# Designing a minibinder for a bacterial nucleotidyltransferase

A phenylalanine stands out on a largely helical face of this bacterial nucleotidyltransferase, a turn away from a glycine and close to charged side chains. Every structure and binding effect described here comes from computation, not experiment.

The target: MTEDIRWKQRFHNYTNALQTLTEAVELGQQRPLTKLEKQGLIQGFEFTHELGWNVLKDYLESKGFTGIIGSRDTTRLAFKNALVADGDVWMDMIKDRNQTSHTYNLDVAERIAQDILQRFYPAFVALSATMVALRNAPDPQA

The starting binder, which has no reliably predicted pose: EEKRLRKLLKLLLLLLKKAKDDGGDEDETIEELLKELFPLMPPLLPPLSESDDDDSDELEELILEAFKLLMKLLIKLYRKNQ

All swaps are in the binder.

## L64→W and K68→H

Without a reliable pose, neither helix 3 residue has known partners. What do two ring-shaped side chains do?

Predicted affinity falls. The pose remains uncertain, so contacts offer no explanation, and the start is kept.

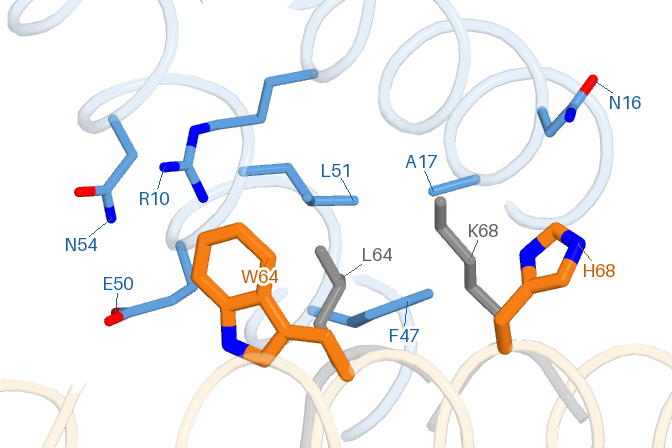
L64→W and K68→H near target N16, F47 and L51, with old side chains gray, new ones orange and target residues blue. Dashes in these pictures mark polar contacts in a single prediction; the discussion ignores those that don't recur across predictions.

## F38→H and L74→M

These residues, in helices 2 and 3, also lack known partners. How do histidine and methionine fare?

Computed binding goes down, again with no dependable pose to interpret. Both swaps are dropped.

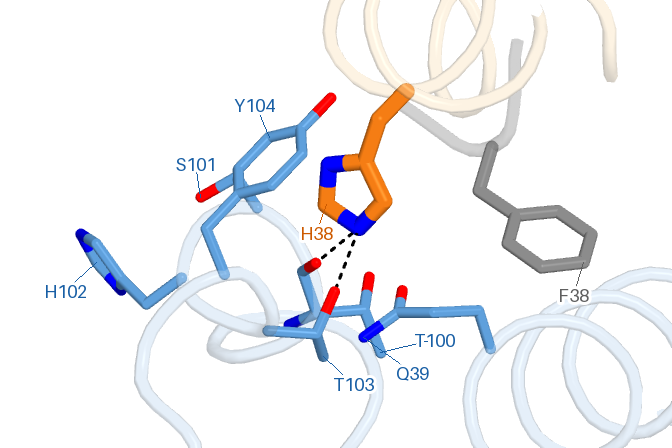
F38→H with target Q39, H102 and Y104.

## K72→Y and Y78→M

Neither helix 3 residue has assignable contacts. What happens when one position gains a tyrosine and the other loses one?

Predicted affinity rises sharply, making this the best design so far. M78 nestles against target A24, L27 and E37, with a backbone hydrogen bond to R31, while Y72 finds no consistent partner. Flexible methionine may suit this partly nonpolar patch, though neither swap is tested alone.

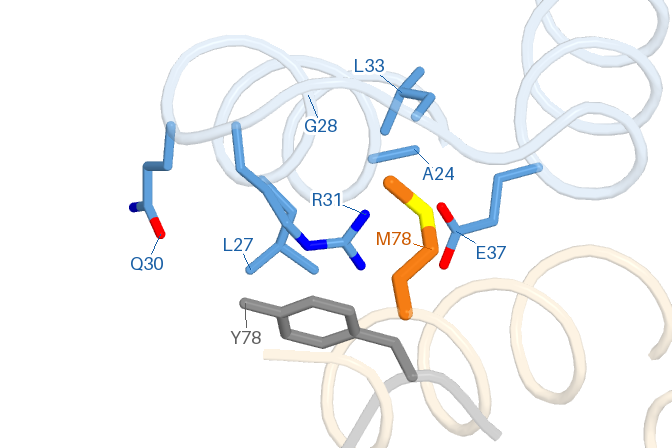
Y78→M with target A24, L27, R31 and E37.

## F67→L and L74→M

In helix 3, F67 rests on target A17, G44 and F47, and L74 on E37 and G40. Are other hydrophobic residues equivalent?

Predicted affinity drops steeply, so both swaps are discarded. L67 keeps only target F47 and M74 only G40, while helix 2 loses contacts too. Glycine leaves room on a helix surface, which the original side chains probably fill better.

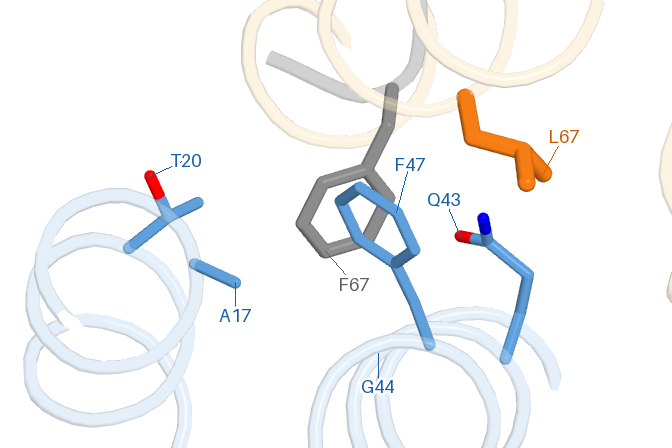
F67→L with target A17, G44 and F47.

## L44→Q and E60→S

L44 in helix 2 touches target F47. E60 in helix 3 forms a salt bridge with target R10 and a hydrogen bond to N13. What do neutral polar replacements do?

The pair is predicted to destabilize the complex and is rejected. Q44 shifts to target E50, and S60 has no lasting contact. Lost charge pairing and hydrophobic cover may both contribute.

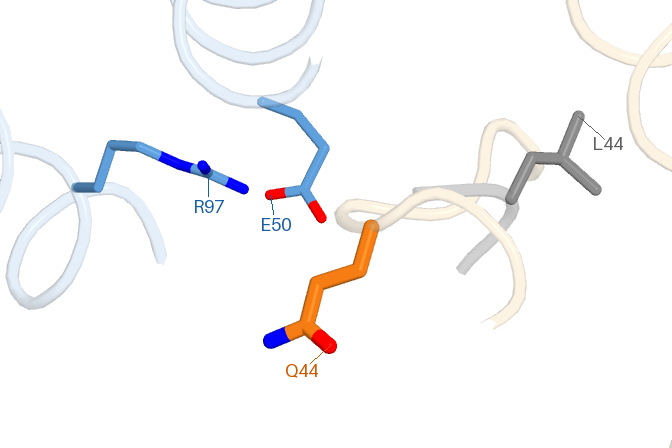
L44→Q with target E50 and R97.

## D57→S and I75→A

In helix 3, D57 grazes target Q9, and I75 lies against E23 and A24. Does shortening them matter?

Predicted affinity is essentially unchanged, and the best design so far stands. S57 makes no steady contact, while A75 retains target E23. Both positions seem tolerant of small residues.

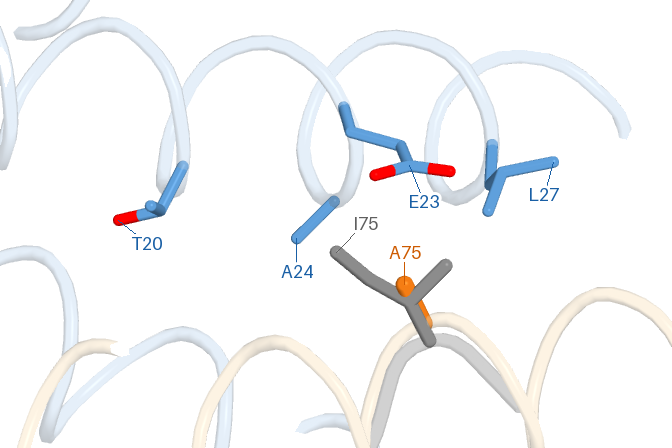
I75→A with target E23 and A24.

## L34→F and F67→L

L34 in helix 2 meets target L36, while F67 spans target A17, G44 and F47. Can leucine and phenylalanine trade places?

Computed binding goes down drastically, and no reliable pose remains. The swaps are dropped. F67→L now features in two large losses, suggesting that the ring matters, although its partner swaps could share the blame.

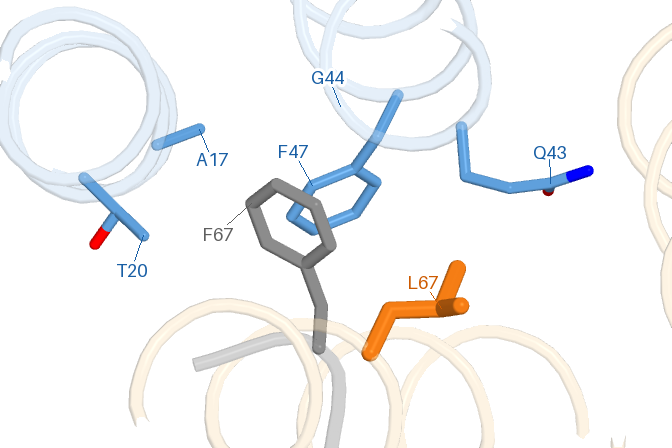
F67→L with target A17, G44 and F47.

## L45→W and L64→A

L45 in helix 2 covers target E46, F47 and E50, and L64 touches N13 and L51. What follows from enlarging one and shrinking the other?

Predicted affinity decreases, and neither swap is kept. W45 hydrogen-bonds to target Q43 and retains E46 and F47, while A64 touches F47. Binder M41, L44 and L48 all leave that ring, perhaps displaced by the bulky tryptophan.

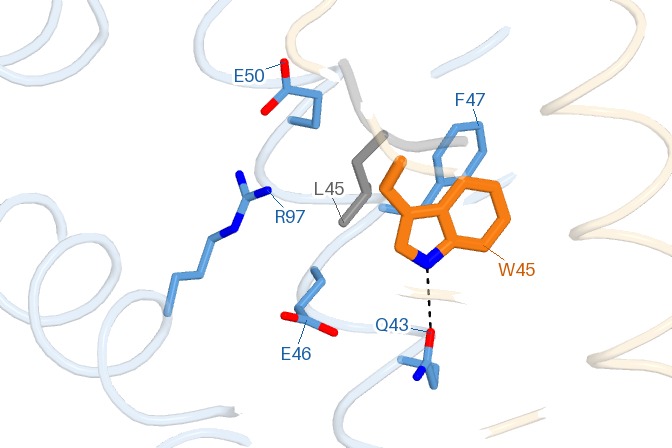
L45→W with target Q43, E46 and F47.

## L44→I and M78→V

L44 contacts target F47, and M78 sits against A24, L27 and E37, its backbone bonded to R31. How do side chains branched near the backbone compare?

Predicted affinity is much lower, so the originals stay. I44 loses steady contact. V78 touches target L27, R31 and E37 but gives up A24 and the hydrogen bond, possibly because valine lacks methionine's reach.

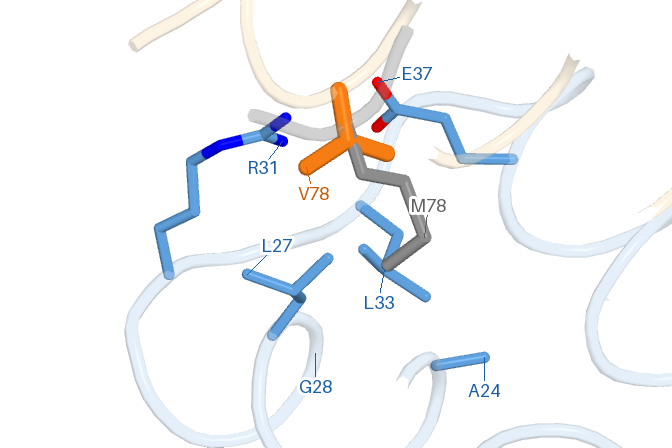
M78→V with target A24, L27, R31 and E37.

## E31→K and S49→E

In helix 2, E31 leans on target L36, while S49 hydrogen-bonds to E50 and N54 and touches W53. What does changing their charges do?

The swaps are predicted to destabilize the complex greatly and are discarded. K31 still meets target L36, but E49 keeps only W53. Losing serine's hydrogen bonds and placing an acid near target E50 are plausible costs.

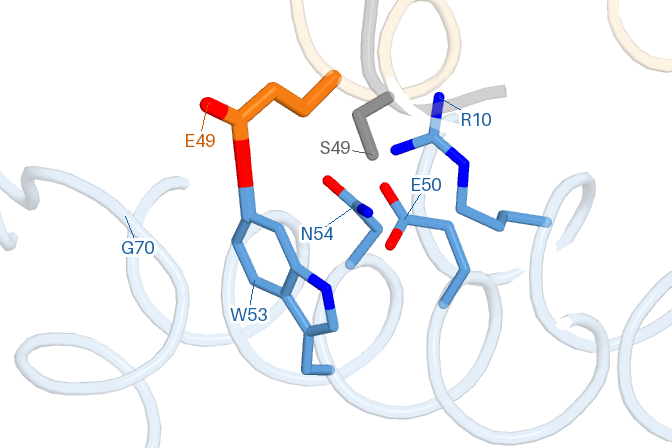
S49→E with target E50, W53 and N54.

## L64→I and L77→I

In helix 3, L64 touches target N13 and L51, and L77 only brushes L36 and E37. Does isoleucine make a difference?

Computed binding holds about level, and the swaps are not adopted. I64 exchanges target L51 for F47, while I77 skims E37. Binder M41 and L44 leave F47, so gains and losses may cancel.

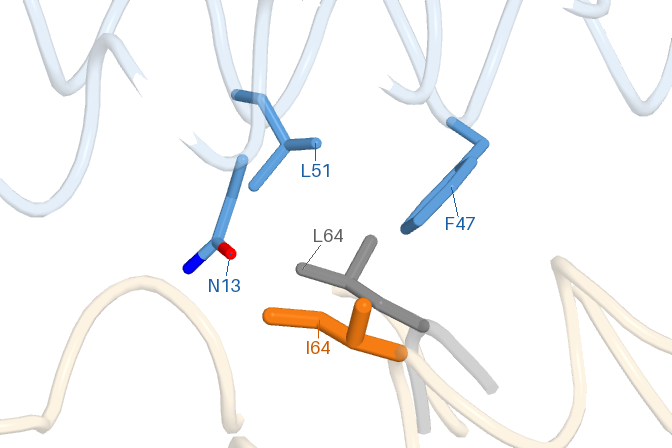
L64→I with target N13, F47 and L51.

## L44→F and L48→E

Both helix 2 leucines touch target F47. L48 also meets E50, and its backbone hydrogen-bonds to R10. How do a ring and an acid fare here?

Predicted affinity falls, and the leucines stay. F44 moves to target E50, and E48 forms a salt bridge with R6. That pairing apparently cannot repay the loss of helix 2 packing around F47.

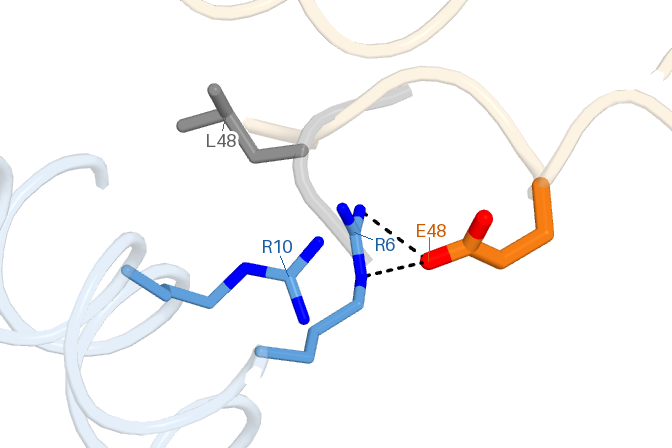
L48→E with target R6 and R10.

## L64→V and K68→M

L64 lies against target N13 and L51, while K68, one turn along, hardly reaches N16. What do valine and methionine bring?

Predicted affinity increases, giving a new best design so far. V64 contacts target N13 and F47, and M68 contacts N16 and F47. Binder E61 takes over the N13 hydrogen bond from E60, while M41 and L44 leave F47. An uncharged chain at 68 plausibly covers the ring better, but the credit belongs to the pair.

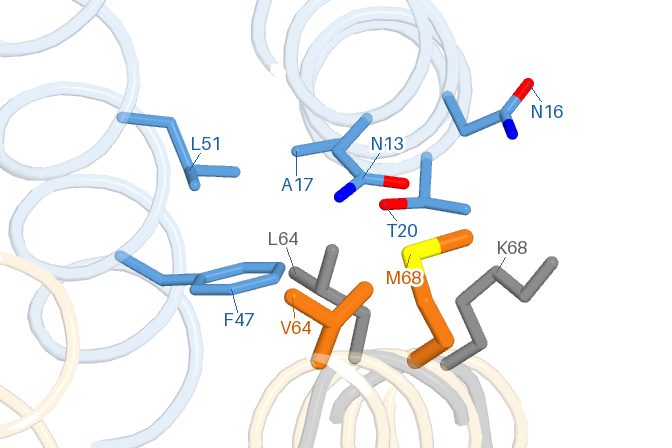
L64→V and K68→M with target N13, N16 and F47.

## E31→K and L45→I

E31 touches target L36, and L45 lies across E46, F47 and E50. What comes of a charge reversal paired with a change in branching?

Computed binding goes down sharply, so neither is retained. K31 keeps target L36, but I45 loses F47, and binder S49 no longer bonds to target N54. Isoleucine may fit poorly, though E31→K is also suspect, having accompanied an earlier large loss.

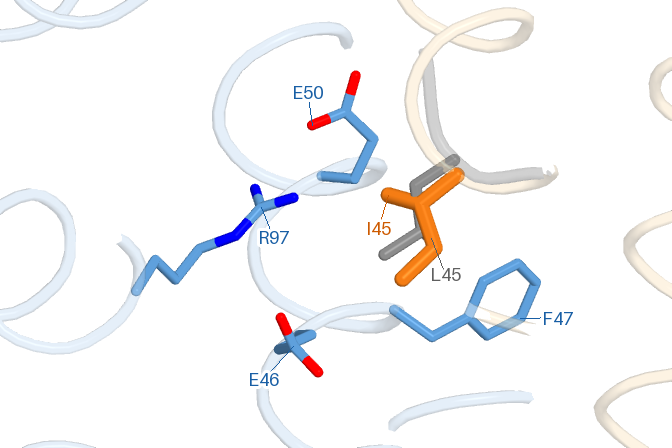
L45→I with target E46, F47 and E50.

## L34→I and K80→M

L34 rests on target L36, while K80 in helix 3 has no regular partner. How does the complex respond?

Predicted affinity decreases greatly, and both swaps are rejected. I34 still touches target L36, and M80 remains unengaged. Binder F38 loses target L36 and Q39, hinting at a shift in helix 2, but the contacts do not fully explain so large a drop.

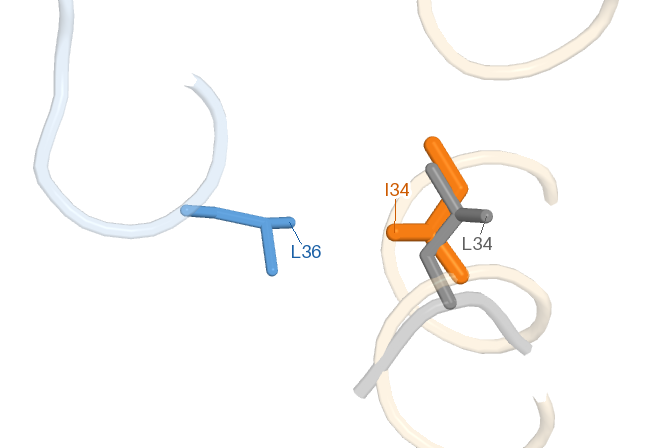
L34→I with target L36.

## P42→F and E60→N

P42 in helix 2 just grazes target Q43, and E60 pairs with R10. What do a larger ring and a neutral amide do?

Predicted affinity is lower, so the swaps are dropped. F42 reaches target E46, but N60 has no stable partner, and hydrogen bonds to target N13 and N54 disappear. As with serine at 60, the missing salt bridge is a likely cost.

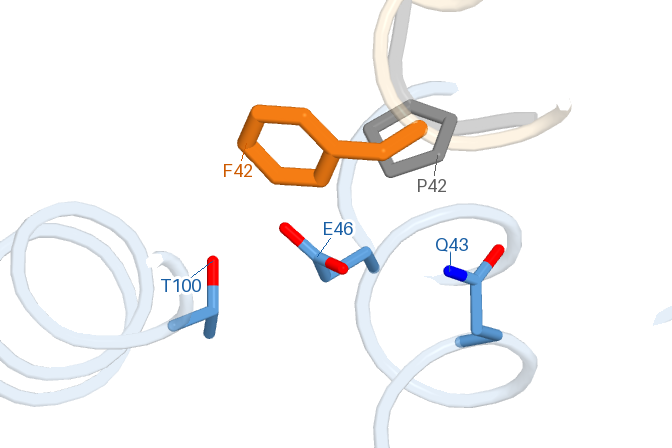
P42→F with target Q43 and E46.

## What this target wants

The best design overall carries K72→Y, Y78→M, L64→V and K68→M. It has a confidently modelled interface and far higher predicted affinity than the start.

Its sequence: EEKRLRKLLKLLLLLLKKAKDDGGDEDETIEELLKELFPLMPPLLPPLSESDDDDSDELEELIVEAFMLLMYLLIKLMRKNQ

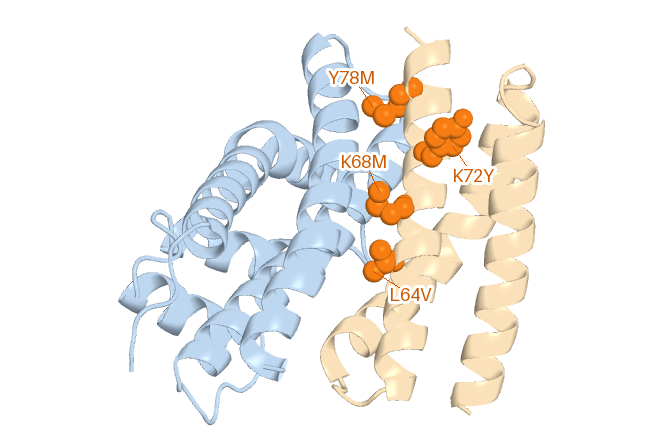
The final complex, with the target pale blue, the binder pale orange and side chains that differ from the start as orange spheres.

The predictions favor hydrophobic cover around target F47 from two binder helices: leucines at 45 and 48, valine at 64, phenylalanine at 67 and methionine at 68. Further along, they favor M78 against target A24 and L27, L74 over target G40, and L34 and F38 against target L36. Polar contacts complete the modelled interface, with a small hydrogen-bonding serine at 49 beside target E50 and N54, and an acid at 60 facing target R10.

Binder positions 57, 75 and 77 appear more forgiving. The predictions argue against removing the ring at 67, shortening 78, neutralizing 60, putting acids at 48 or 49, reversing the charge at 31, or replacing the leucines at 34, 44 and 45. Because every swap comes with a partner, each of these preferences remains an inference.